Q: The target is the LPS-assembly lipoprotein LptE from Lentisphaerota: MKNIFAKSSFLLIASITFLFTGCGYHMGSLMHPQIKTIAIAPVTNNTMEYNLSAYMRQALSEEFCRDASLKVKSQEQADCILYCKVTKVKNTSTGMEDSTDNEITYRPAEWSIELTVEFTVVIPGRPEPLITTREVTQAATYQVMNDQVTARTNGLKQACRSVSEDVVEFTTEAW

The starting nanobody, numbered sequentially along its chain, is: QVQLQESGGGLVQPGGSLRLSCAASGTDVRKNDMGWYRQAPGKERELVASILTFDVTLYAESVEGRFTISRDNVKNTLYLQMNSLKPEDTAMYYCRDENRGSWGQGTQVTVSS

Predicted complex (target, then binder):
Amino acid sequence: MKNIFAKSSFLLIASITFLFTGCGYHMGSLMHPQIKTIAIAPVTNNTMEYNLSAYMRQALSEEFCRDASLKVKSQEQADCILYCKVTKVKNTSTGMEDSTDNEITYRPAEWSIELTVEFTVVIPGRPEPLITTREVTQAATYQVMNDQVTARTNGLKQACRSVSEDVVEFTTEAW
Amino acid sequence: QVQLQESGGGLVQPGGSLRLSCAASGTDVRKNDMGWYRQAPGKERELVASILTFDVTLYAESVEGRFTISRDNVKNTLYLQMNSLKPEDTAMYYCRDENRGSWGQGTQVTVSS
């Protein structure tokens, strides 16, 4: 009984140790205890999409708040700064309208909107970025029923949220 | 294959200025993160300046305000303008393509009266 109990305790201790060493995750406060705050620099929009900078900034701010590892502050107050640039928006039909020549039928179309961003995280006064420049691509789908502009705008905002999840994950876990 | 060629080093008096150049081939200096490193005798190689694809420039505290990193798209060349040089800036200076991990062969900068 002593040997069985000791083996069970050893397995529990080993499991806890494996979780710490096997996860590959390090929360910001654990790996970089001096880095507790982040600023989001104005998002650069290299696309023709209207308002995309504002959508991305809002999505990034919301995702950092949801993750809670880093508190969003002004550039003057933050320990590090996120620079983000939207480089590509690609819109692709994934649901086809009926195109037979006997009848023009307009049906709700499903679209995919793919968003590509580059980002880096820097610490003011240090010559090496905290996170080297990385690229993230994510897509969202939307359906056009009655108002294509509204549906597409919602799809774009959803793509911004999906990209922001990856950006925040890389920012908080790549340390 | 990335090739990086540094030039512009030399002997200069304290307070003087030099401009280093790094001509690149096999890579686009606009599309990659680029850095200038230096190695003084008996010391480890250290990063002194970076320029990221965002045109964000980063500097070591020891050179902040004195050195300026830049690049020229037409010539595909990275630059380091070094002003107010001090004897402690004496080192071999290297450029690096941070994405590919490629190094130049270096150019010597000597600051001495």

A: All structures and effects on binding here come from computation, not experiment.

Q: The first design is S50N+Y59G, in the binder's CDR2. Ser50 hydrogen-bonds to the backbone of target Pro127, and Tyr59 only grazes that loop. What happens?

A: Predicted affinity falls, so the starting design remains the running best. Asn50 loses the hydrogen bond, while Gly59 still skims the loop. The lost bond or a floppier backbone could be responsible.

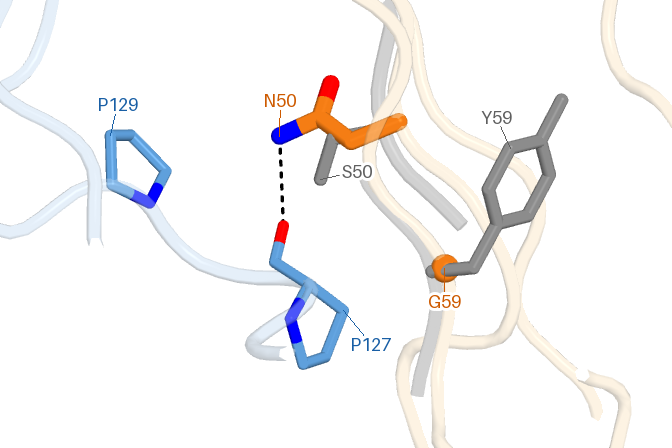
S50N+Y59G near target Pro127 and Pro129, with old side chains gray, new ones orange and target residues blue. Throughout, dashed lines are the polar contacts of just the one model drawn; the text follows the consensus of the predictions, so the two can differ.

Q: What about F54L? This CDR2 phenylalanine lies against the target's strands, at Tyr83, Cys84, Lys85, Glu118, Phe119 and Thr120.

A: The design is predicted to bind more tightly and becomes the running best. Leu54 keeps most of that patch, trading target Phe119 and Thr120 for Thr133. A smaller, flexible hydrophobic side chain probably settles there more easily than a ring.

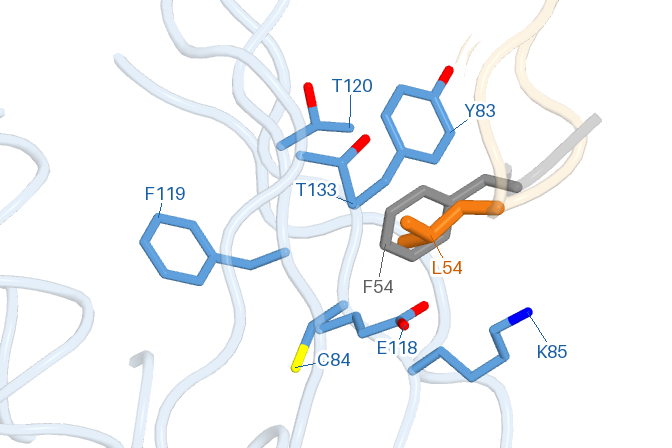
F54L beside target Tyr83, Lys85 and Glu118.

Q: Leu52, also in CDR2, rests on target Thr120 and Pro129. How does L52N fare?

A: It is computed to be strongly unfavorable and is dropped. No reliable binding pose emerges. Leucine likely supplies nonpolar contact between the target's strand and loop that a polar amide cannot replace.

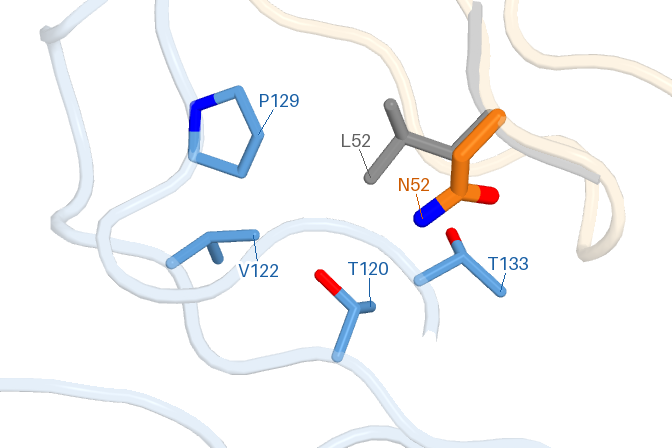
L52N laid onto the earlier design's pose, near target Thr120 and Pro129.

Q: The binder's Leu54 touches target Tyr83, Cys84, Lys85, Glu118 and Thr133. What does L54Q do?

A: It is inferior by the score, so leucine stays. Gln54 hydrogen-bonds to the backbone of target Tyr83 and Glu118, and binder Thr53 gains a bond to Glu118. These may not repay the cost of stripping water from polar groups.

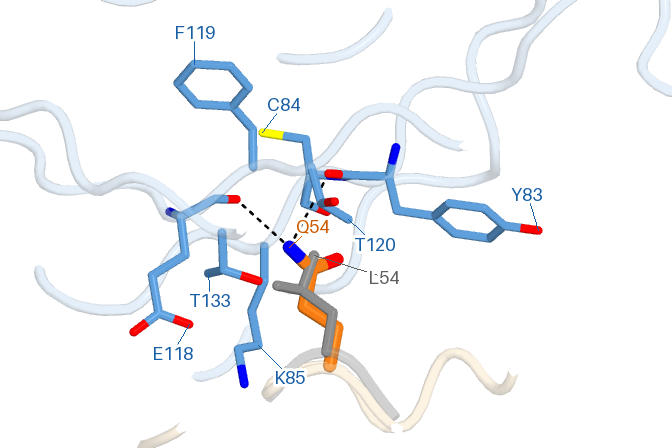
L54Q with target Tyr83, Lys85 and Glu118.

Q: And L54Y, replacing the same leucine on that strand patch?

A: Predicted affinity falls sharply, and leucine is again retained. Tyr54 still touches target Tyr83 but otherwise reaches elsewhere, hydrogen-bonding to Thr44 and the backbone of Pro42. A ring with an added hydroxyl seems too long or too polar for the original site.

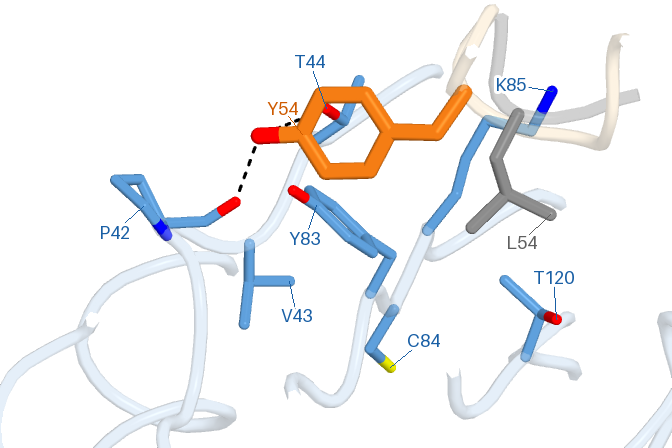
L54Y among target Pro42, Thr44 and Tyr83.

Q: In CDR2, Thr53 makes a backbone hydrogen bond with target Lys85. What comes of T53V?

A: The mutation is computed to be favorable and joins F54L in the running best. Val53 packs against target Thr133, while neighboring Leu54 shifts from target Cys84 and Thr133 toward Thr120. Swapping a hydroxyl for a methyl preserves shape and plausibly improves nonpolar contact.

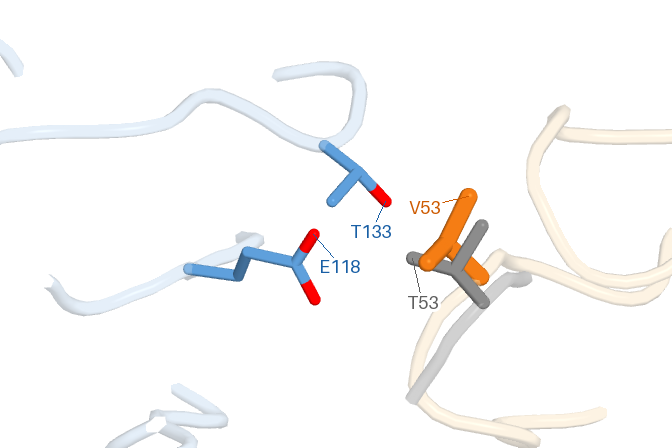
T53V near target Glu118 and Thr133.

Q: The binder's Leu58, in CDR2, sits against target Val122, Pro127 and Pro129. What about L58N?

A: This design is predicted to bind much more weakly and is set aside. Its placement on the target becomes uncertain. Valine and prolines form a nonpolar surface, presumably a poor partner for asparagine.

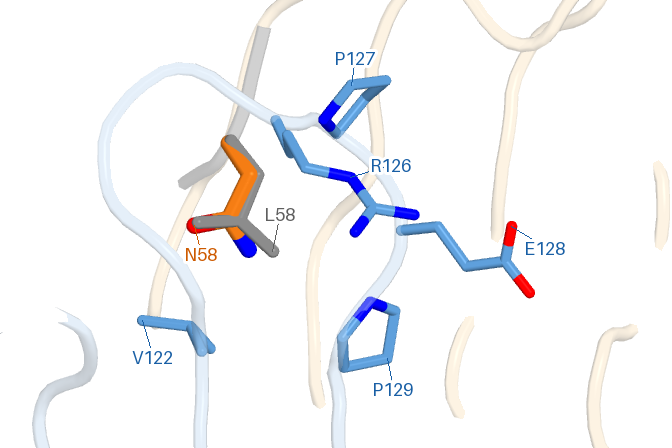
L58N by target Val122, Pro127 and Pro129.

Q: Next is V53D, where the binder's valine contacts target Thr133.

A: It is far inferior by the score, so valine stays. The model finds no dependable pose. Aspartate probably sacrifices the nonpolar contact while bringing negative charge close to target Glu118.

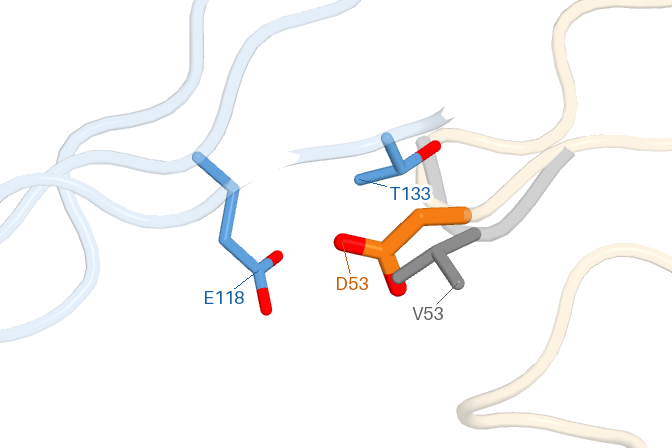
V53D overlaid on the earlier design's pose, near target Glu118 and Thr133.

Q: D28I+N99H changes CDR1 and CDR3. Neither Asp28 nor Asn99 has a steady target contact. What is the result?

A: Predicted affinity rises, and both mutations enter the running best. His99 packs against target Thr132 and hydrogen-bonds to the backbone of Thr133. Ile28 makes no lasting contact, and binder Leu54 loses target Thr120. Histidine's new foothold is a plausible explanation, but neither mutation is tested alone.

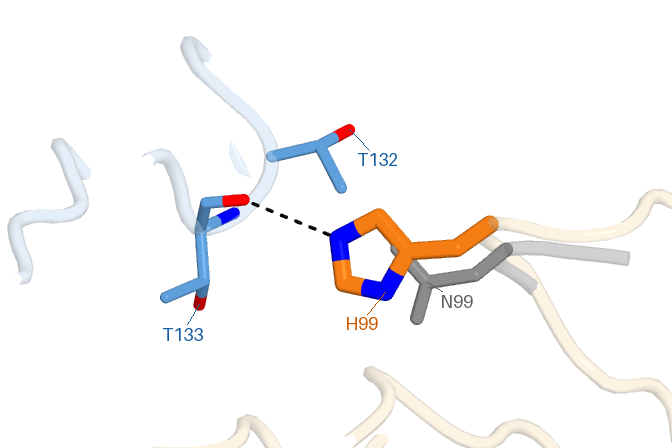
N99H beside target Thr132 and Thr133.

Q: What about L54F+H99N? Binder Leu54 now covers target Tyr83, Cys84, Lys85, Glu118 and Phe119, and His99 engages Thr132 and Thr133.

A: The pair is computed to be highly unfavorable and is not kept. Phe54 covers the same patch plus target Thr120, whereas Asn99 only brushes Thr133. Leucine outscored phenylalanine earlier, so both the returning ring and the lost histidine contacts may contribute.

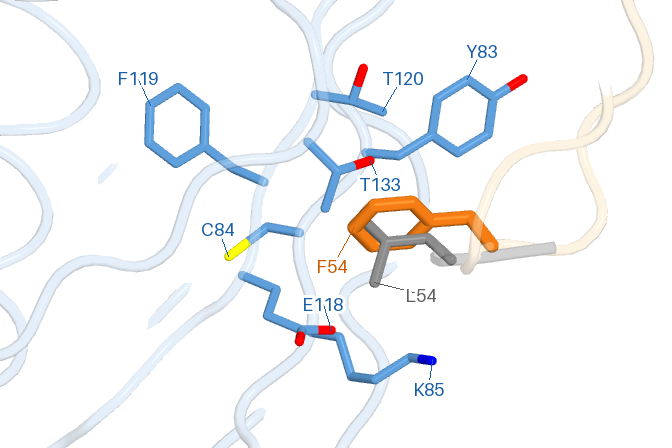
L54F with target Tyr83, Phe119 and Thr120.

Q: Arg30 in CDR1 has no stable contact with the target. Does R30S matter?

A: Predicted affinity is essentially unchanged, and the running best keeps arginine. Ser30 makes no steady contact either, suggesting that this charge contributes little.

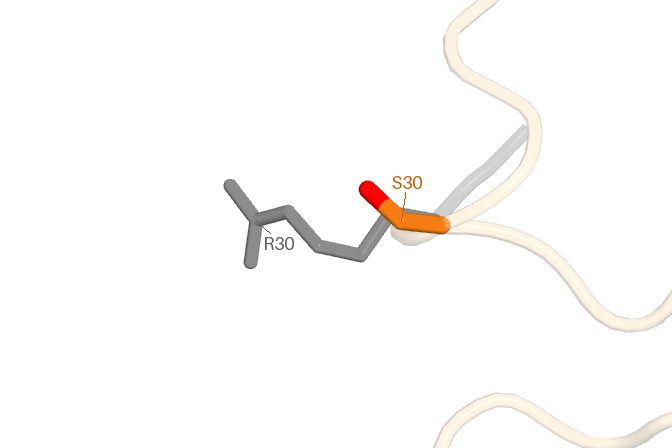
R30S, with no target residue close enough to draw.

Q: And T57K, at a CDR2 threonine that also lacks a steady target contact?

A: It is about level by the score and is not adopted. Lys57 finds no partner. Although it sits between binder residues that touch the target, its side chain probably points away.

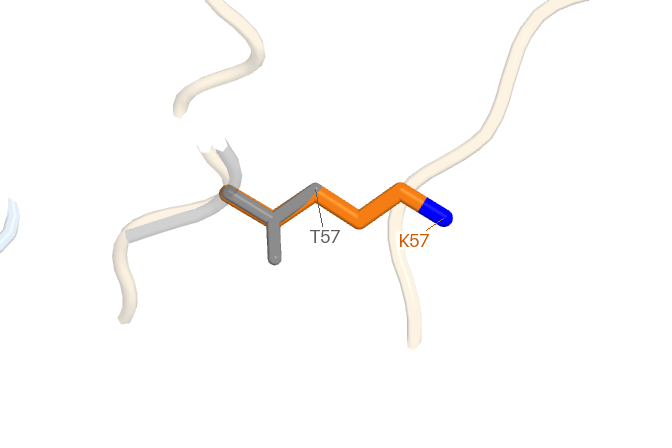
T57K, with no target residue near enough to show.

Q: Gly101 in CDR3 makes no consistent target contact. How does G101E do?

A: It is computed to be roughly neutral, and glycine stays. Glu101 does not engage the target either, so its charge likely remains in solvent.

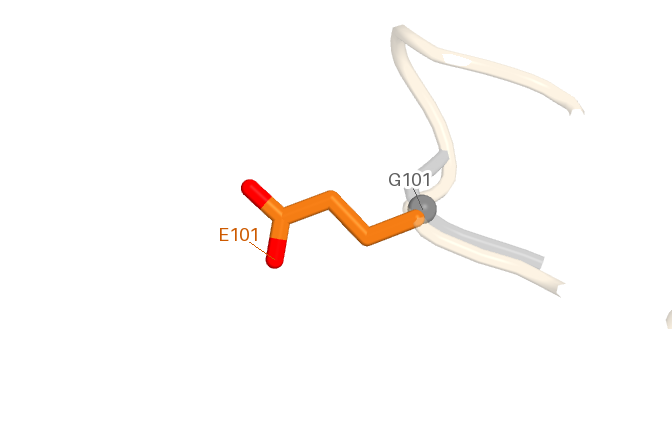
G101E, with no target residue within drawing range.

Q: What does V53T do to the current running best, whose Val53 leans on target Thr133?

A: The design is predicted to bind more weakly, so valine is retained. Thr53 only grazes target Lys85, Glu118 and Thr133, though binder Leu54 regains Thr133. This mirrors the earlier swap and supports a preference for a nonpolar side chain here.

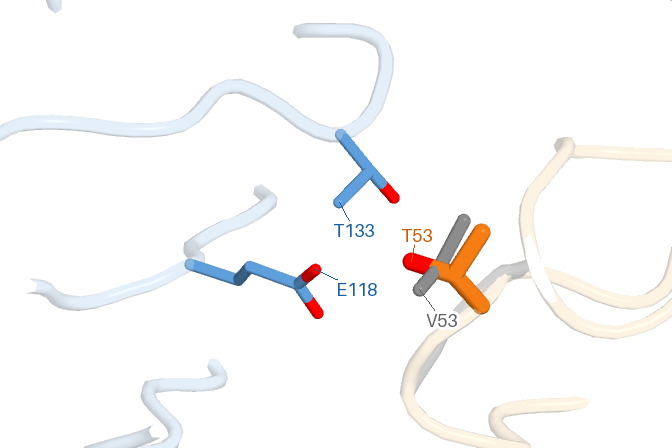
V53T near target Glu118 and Thr133.

Q: How about L58F, at the binder leucine nestled against target Val122, Pro127 and Pro129?

A: Predicted affinity falls steeply, and the mutation is discarded. No convincing pose is found. Since asparagine also scores poorly, this site appears to need leucine's size and shape as well as its hydrophobicity.

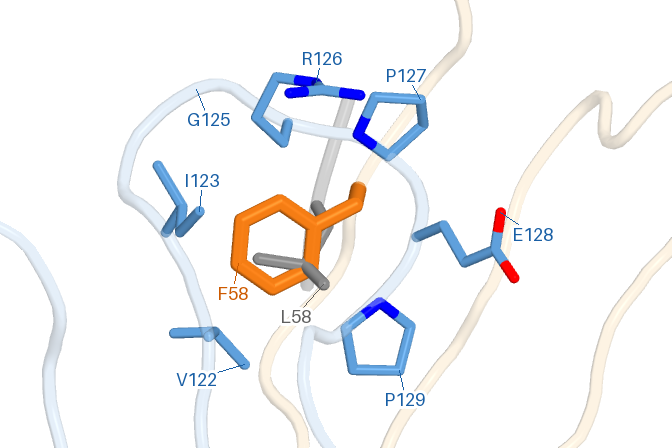
L58F beside target Val122, Pro127 and Pro129.

Q: And S50R, replacing the binder serine that hydrogen-bonds to the backbone of target Pro127?

A: By the score it is much inferior, so serine stays. Arg50 forms a salt bridge with target Glu128 and packs on Pro129, but the serine's bond disappears. Binder Ala60 also loses target Pro127, and His99 loses its bond to Thr133. The long side chain probably nudges the binder out of position.

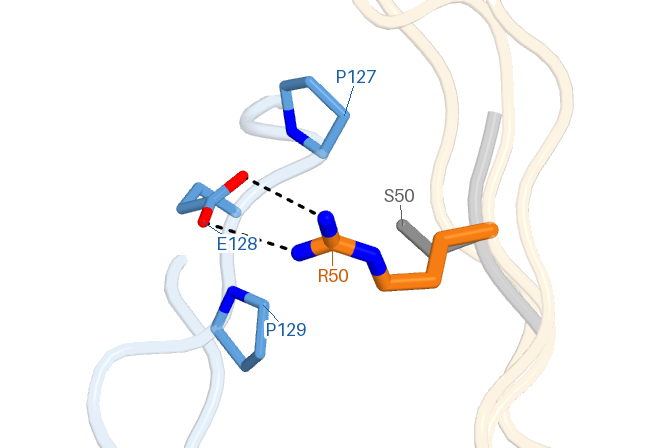
S50R with target Pro127, Glu128 and Pro129.

Q: Which design is best overall?

A: The one carrying D28I+T53V+F54L+N99H. It is predicted to bind much more tightly than the start, with a confidently modelled interface: QVQLQESGGGLVQPGGSLRLSCAASGTIVRKNDMGWYRQAPGKERELVASILVLDVTLYAESVEGRFTISRDNVKNTLYLQMNSLKPEDTAMYYCRDEHRGSWGQGTQVTVSS

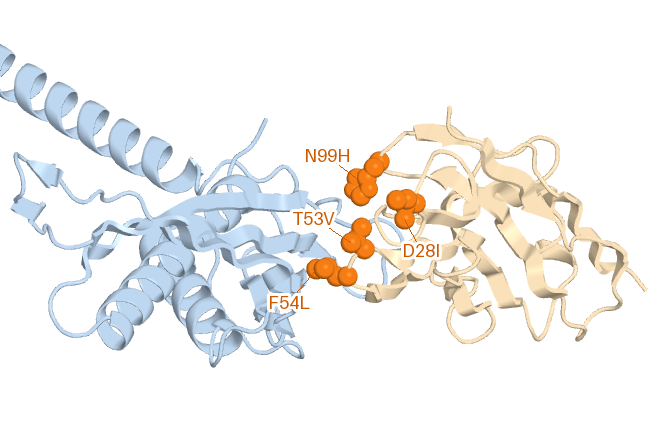
The whole final complex, with the target pale blue, the binder pale orange and side chains that differ from the start as orange spheres.

Q: What does this target want from a binder?

A: The predictions favor a compact, mostly nonpolar CDR2. That means Leu54 on the target's strands around Tyr83 and Glu118, Val53 on Thr133, Leu52 on Thr120 and Pro129, and Leu58 on Val122, Pro127 and Pro129. Small, polar Ser50 bonds to the backbone of target Pro127. Binder His99 engages target Thr132 and Thr133, though its benefit is never isolated.

The binder's Asp33 also hydrogen-bonds to target Thr133, Val56 touches Tyr83, and framework Leu47 and Ala60 meet Pro127, but these positions are untested.

The predictions disfavor polar or charged replacements at binder positions 52, 53, 54 and 58, aromatic rings at 54 and 58, and larger side chains such as arginine at 50. The mutations tried at 30, 57 and 101 make little computed difference. Here, a new hydrogen bond or salt bridge does not appear to make up for a poorer fit.